The binder covered a largely hydrophobic patch on an SCP domain-containing protein from the dog hookworm, Ancylostoma caninum. Helices supplied most of this surface, with loops and strands making up the rest.

Target sequence: MAALHFLLPTFVLLSAASAQQAPPAIGGEIQKLPDCSQLGASALPKKIRERLSTGVVVGAGNMKYDCNLEGFASIFLSNRSLYQVYTANMNIIQSEFEDVKTKDYKVRAFIRKAVKSWADLFFEIKGERSLFGCNYKLDGKKYKVVCLYM

Starting binder: MKTLAEEVEEIFQSGSKDPEEKQEAALEEIQRRGKNDGDKRDALKALFTLYQFYMRYQKEYEERQKQ

All structures were computed, and every verdict on binding came from a predicted score for the interface, with nothing measured. The 67-residue minibinder met the target through its second and third helices. Each mutant was compared with the parent, the best design up to that point. Swaps always refer to the binder, and the residues they touched belong to the target.

Q31K/K35R changed the second helix, where Gln31 hydrogen-bonded to the backbone of target Val85 and Tyr86 and lay against Ala88 and Met90. Lys35 only grazed Asn89. The pair was predicted to strengthen binding and became the parent. Lys31 merely brushed Asn89 and Arg35 had no steady partner, while binder Gln23 gained packing on Tyr86 and Leu44 on Phe72. The swapped residues' own contacts did not explain the gain.

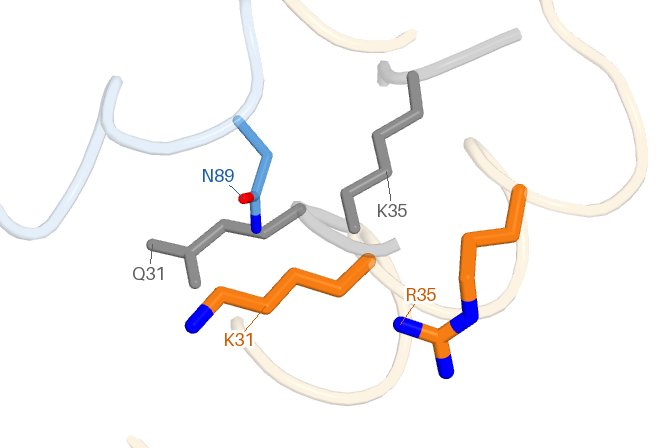
Q31K/K35R near target Asn89, with the old binder laid onto the new pose, old side chains in gray, new ones in orange and target residues in blue. Each close-up shows one of several predicted models, with close polar atoms joined by dashes; the discussion ignores those that don't recur across predictions.

F48M/Y51K/Q52K altered the third helix. Phe48 had rested on target Leu39, Asn68, Gly71, Phe72 and Ile75, and Tyr51 on Ile75, Leu82 and Tyr86, while Gln52 hydrogen-bonded to the backbone of Gln38. The modelled interaction got much weaker, and no reliable pose emerged. A charged lysine would be a poor match for the greasy surface under Tyr51, though the swaps were not separated here.

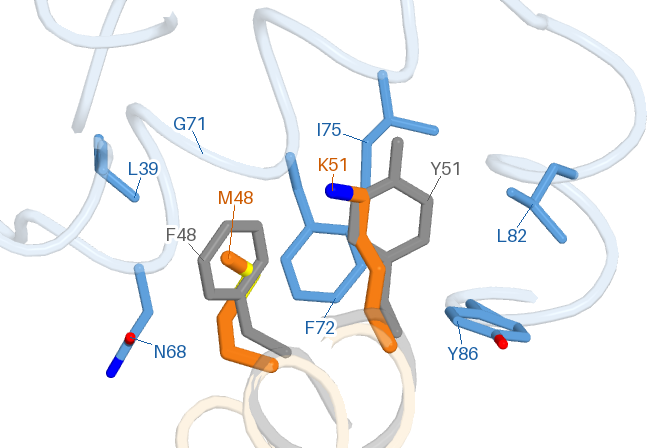
F48M/Y51K with target Leu39, Asn68, Gly71, Phe72, Ile75, Leu82 and Tyr86.

In L27K/L44S/L50I, two of the replaced leucines, Leu27 and Leu50, had leaned on target Tyr86, and Leu44 had covered Leu69, Phe72 and Met150. This mutant was far inferior by the score and could not be placed with confidence. Small, polar serine may have left the patch under Leu44 unfilled, but the swaps beside Tyr86 could also have contributed.

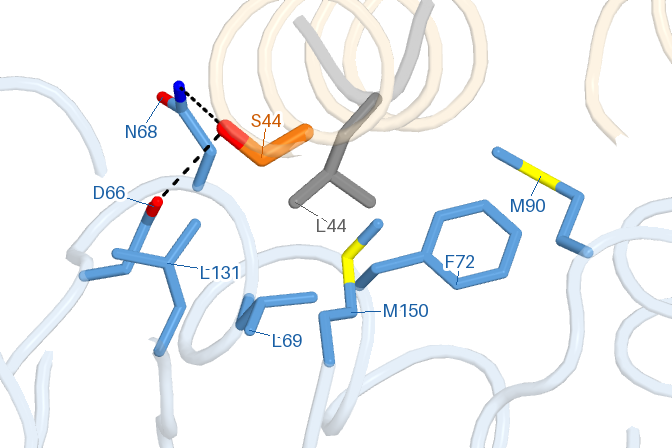
L44S with target Leu69, Phe72, Met150 and neighbouring residues.

K40F/L47M/M55L replaced Lys40, which lay on target Met150, Leu47, which sat against Phe72, Tyr86 and Met90, and Met55, which skimmed Leu82. It underperformed badly in silico. With no dependable pose, the cause stayed open. Flexible methionine may have fitted less snugly than Leu47, or a rigid ring may not have suited position 40.

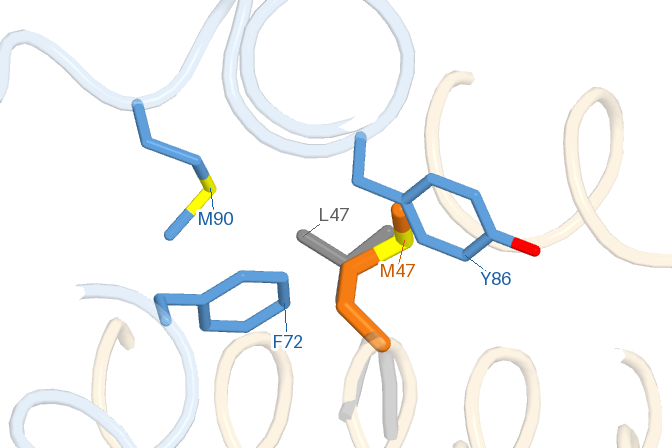
L47M with target Phe72, Tyr86 and Met90, the mutant laid onto the earlier design's pose.

F48M alone revisited the ring that spanned target Leu39, Asn68, Gly71, Phe72 and Ile75. The swap was predicted to be helpful and was carried forward. Met48 kept Asn68, Gly71 and Phe72 but gave up Leu39 and Ile75, so broader contact was not the reason. A pliable side chain perhaps settled more easily against the helix at Gly71. The result also pointed to the two lysines as the likelier trouble in F48M/Y51K/Q52K.

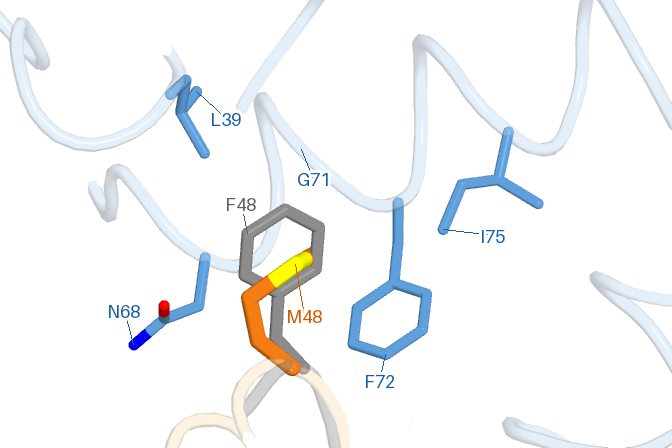
F48M with target Leu39, Asn68, Gly71, Phe72 and Ile75.

K40F/Y51L exchanged the lysine on target Met150 and the tyrosine on Ile75, Leu82 and Tyr86. It was predicted to weaken binding severely, and its placement was uncertain. Leucine is hydrophobic but lacks the reach and flat face of tyrosine, which may have mattered. However, both mutants containing K40F had now fared poorly, so Y51L could not take the blame alone.

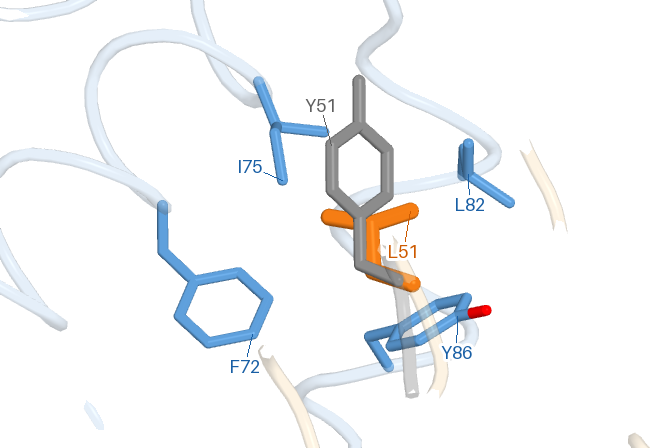
Y51L with target Phe72, Ile75, Leu82 and Tyr86, the mutant laid onto the earlier design's pose.

L27Y/R41W/K45Y brought in three aromatic residues. Leu27 had touched target Tyr86, Arg41 had lain on Leu131 near the like charge of Lys64, and Lys45 had just reached Asn68. By the score the mutant was far inferior, and it yielded no trustworthy pose. The large rings may have crowded the interface, though none was tested singly.

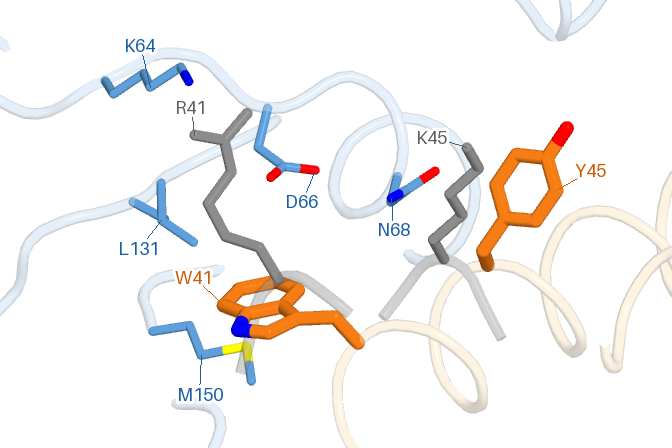
R41W/K45Y with target Lys64, Asp66, Asn68, Leu131 and Met150.

Next came Q23Y/K31R/R41S. Gln23 had hydrogen-bonded to and packed against target Tyr86, Lys31 had brushed Asn89, and Arg41 had sat on Leu131 near Lys64. The modelled interaction got weaker. Tyr23 kept both kinds of contact, Arg31 bonded to the Val85 backbone and lay on Ala88 and Met90, and Ser41 only skimmed Asp66 and Leu131. Binder Ala43 and Leu44 both lost target Met90, which may have outweighed the new contacts at position 31.

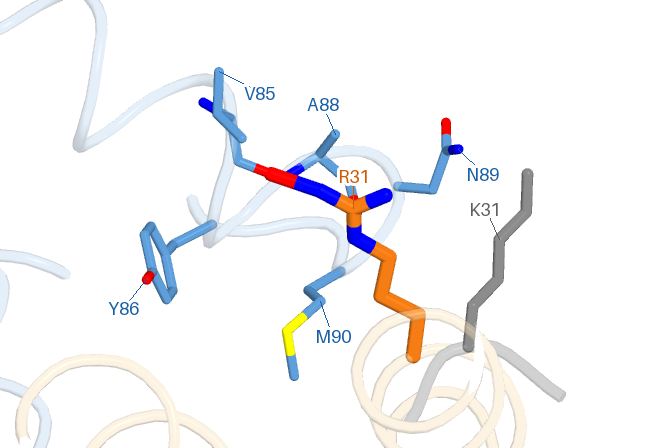
K31R with target Val85, Tyr86, Ala88, Asn89 and Met90.

A43T/Y51H/F53L changed Ala43, which touched target Met90, Tyr51, which covered Ile75, Leu82 and Tyr86, and Phe53, which had no steady partner. The combination was predicted to be harmless but no real advance, so the parent stayed. Thr43 remained on Met90, and Leu53 stayed clear of the target. His51 kept Ile75 and Tyr86 and hydrogen-bonded to the latter, but lost Leu82. Binder Gln52 gained a bond to the Gln38 backbone, while Gln23 and Leu27 came away from Tyr86. Gains and losses may have cancelled.

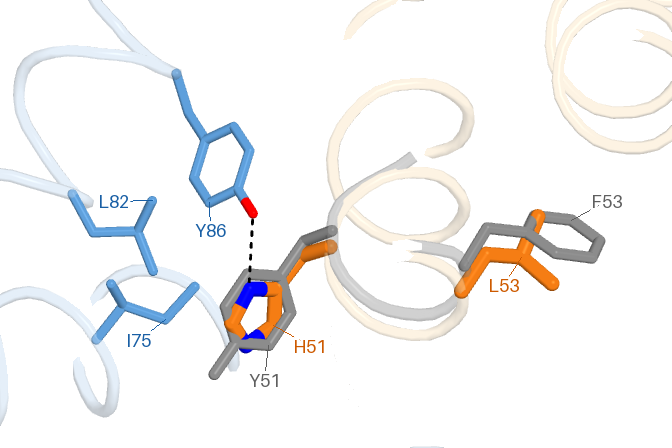
Y51H/F53L with target Ile75, Leu82 and Tyr86.

Y51H by itself isolated the swap of the ring lying on target Ile75, Leu82 and Tyr86. It was predicted to be harmful. His51 again bonded to Tyr86 and missed Leu82, and binder Gln23 lost its hold on Tyr86. The smaller, more polar ring probably covered this hydrophobic spot less well, a cost that A43T/F53L may have masked before.

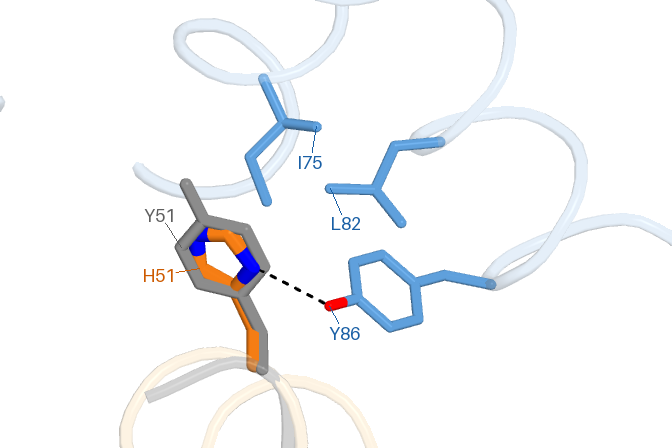
Y51H with target Ile75, Leu82 and Tyr86.

K40R/A43T/F53L replaced Lys40 on target Met150, Ala43 on Met90 and Phe53, which made no lasting contact. This mutant outperformed the parent in silico and took its place. Arg40 and Thr43 kept the same partners, and Leu53 had none, so the contacts offered little explanation. Slightly larger side chains may have fitted the two methionines better. The result agreed with A43T/F53L having offset Y51H, but no single swap could be credited.

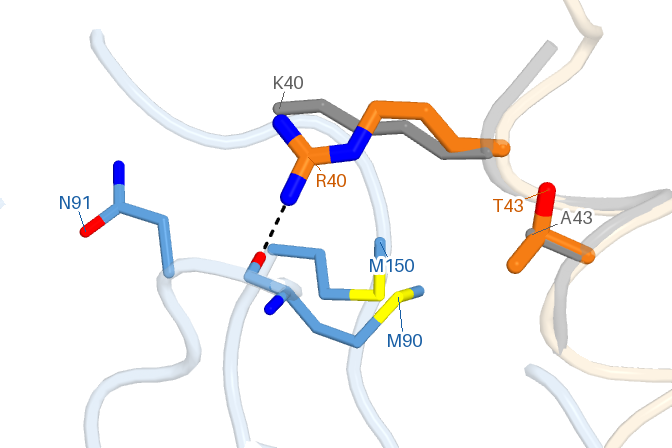
K40R/A43T with target Met90, Asn91 and Met150.

L50R/Q52R put arginines in place of Leu50, which rested on target Tyr86, and Gln52, which bonded to the Gln38 backbone. It was predicted to weaken binding greatly. Arg50 still lay on Tyr86, but Arg52 only grazed Gln38 and Leu39, without the hydrogen bond. Binder Leu27 and Leu47 lost Tyr86, and Leu44 lost Met90 while gaining Asn68. A long, charged side chain may have unsettled the leucine cluster around Tyr86.

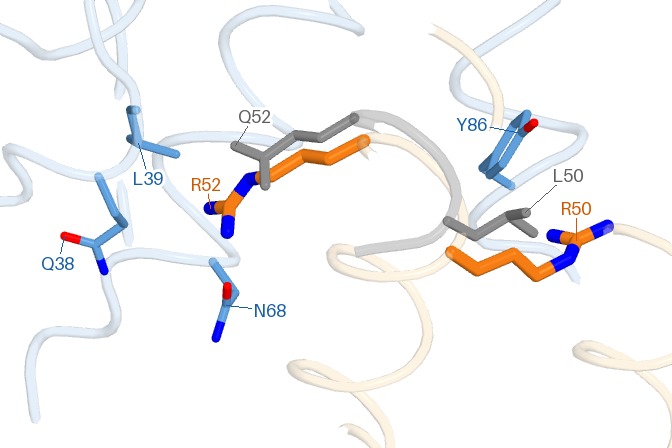
L50R/Q52R with target Gln38, Leu39, Asn68 and Tyr86.

In E24A/R41V/K45R, the outgoing Glu24 had no steady partner, and Lys45 had scarcely reached target Asn68. Arg41 in this parent formed a salt bridge with Asp66 and lay on Leu131 and on the similarly charged Lys64. The mutant was superior by the score and became the parent. Ala24 made no steady contact, Val41 just brushed Leu131, and Arg45 packed on Asn68. Binder Leu44 also gained Asn68, and Lys31 gained hydrogen bonds to the backbone of Tyr86 and Ala88. Relief of repulsion with Lys64 may have helped, but the mutants with Ser41 and Trp41 had also removed that charge, so this was no guarantee of a gain.

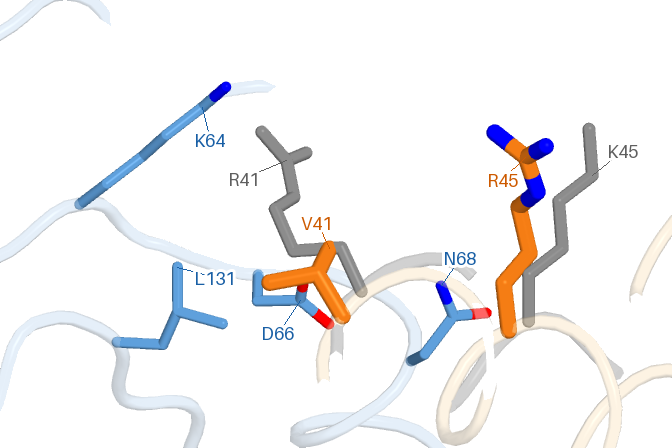
R41V/K45R with target Lys64, Asp66, Asn68 and Leu131.

Q13A/Y51H paired a swap at Gln13, off the interface in the first helix, with one at the tyrosine on target Ile75, Leu82 and Tyr86. The modelled interaction became much weaker. Ala13 stayed off the target, and His51 again traded Leu82 for a bond to Tyr86. Binder Gln23 lost its packing on Tyr86, and Lys31 its bonds to the Tyr86 and Ala88 backbone, suggesting that the effect spread to the second helix.

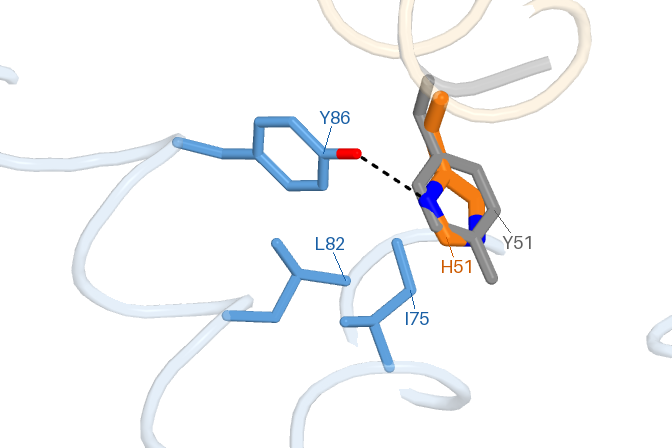
Y51H, from Q13A/Y51H, with target Ile75, Leu82 and Tyr86.

Y51H was then made alone in this parent, where Tyr51 still spanned target Ile75, Leu82 and Tyr86. It was predicted to be very harmful. His51 made the same contacts as before, while binder Gln23 and Leu27 lost their packing on Tyr86 and Lys31 its bond to the Val85 backbone. Histidine was thus enough for a large predicted loss without Q13A, perhaps because Tyr51 helped hold Tyr86 against the second helix.

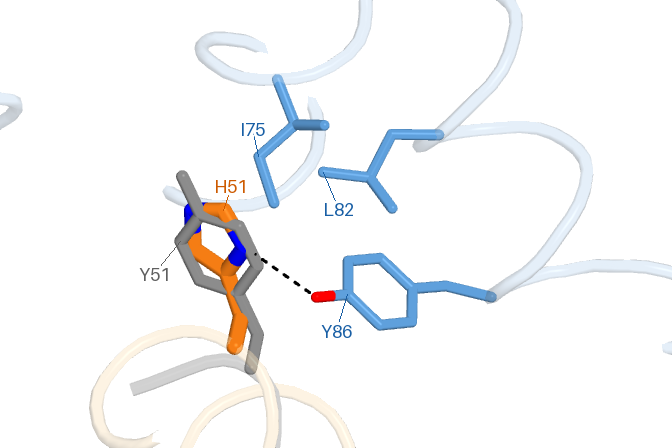
Y51H with target Ile75, Leu82 and Tyr86.

E7L/N36E/Y51H replaced Glu7 and Asn36, neither in steady contact with the target, along with the tyrosine over Ile75, Leu82 and Tyr86. It underperformed in silico, though by less than Y51H alone had. His51 bonded to Tyr86 and lacked Leu82, binder Gln23 lost its packing on Tyr86, and Arg45 left Asn68. Leu7 and Glu36 found no partners, so their contacts did not explain the milder loss.

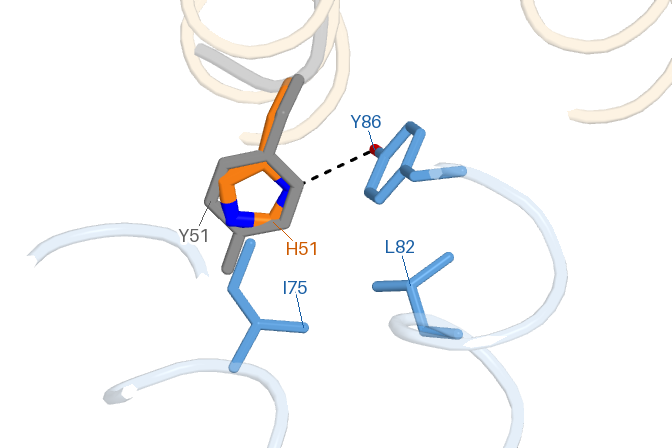
Y51H, from E7L/N36E/Y51H, with target Ile75, Leu82 and Tyr86.

The best design overall was the parent produced by E24A/R41V/K45R, which carried E24A/Q31K/K35R/K40R/R41V/A43T/K45R/F48M/F53L relative to the start. It was far superior to the starting binder by the score, and its predicted interface was confident.

Final binder: MKTLAEEVEEIFQSGSKDPEEKQAAALEEIKRRGRNDGDRVDTLRALMTLYQLYMRYQKEYEERQKQ

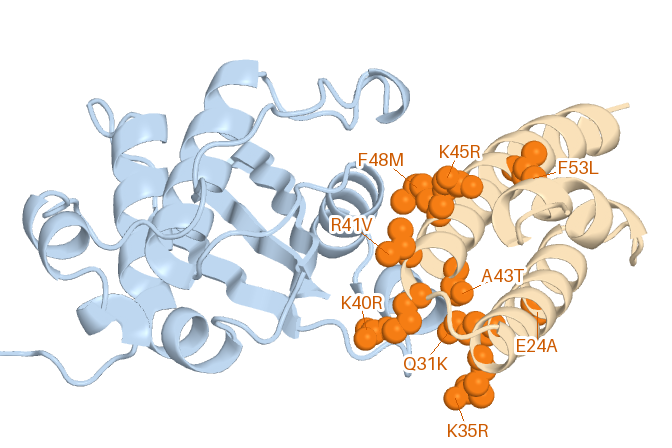
The whole final complex, with the target in pale blue, the binder in pale orange and side chains that differ from the start as orange spheres.

The predictions favored a binder that enclosed target Tyr86 with Gln23, Leu27, Leu47, Leu50 and Tyr51, while Lys31 bonded to the backbone of Val85, Tyr86 and Ala88. Position 51 did best as tyrosine, large enough to cover target Ile75 and Leu82 as well. Binder Leu44 and Leu47 supplied hydrophobic cover for Phe72 and Met90, and flexible methionine at position 48 was preferred to phenylalanine over Gly71. Around this core, the favored combinations placed Arg40 on target Met150, Thr43 on Met90, Arg45 on Asn68 and a small, neutral Val41 near Leu131, though none of these was isolated.

The predictions argued most directly against histidine at binder position 51, despite its extra hydrogen bond. On the weaker evidence of combined swaps, they also disfavored lysine or leucine at 51, charged or small polar residues in place of the interface leucines, positive charge at 52, and bulky rings at 27, 40, 41 and 45.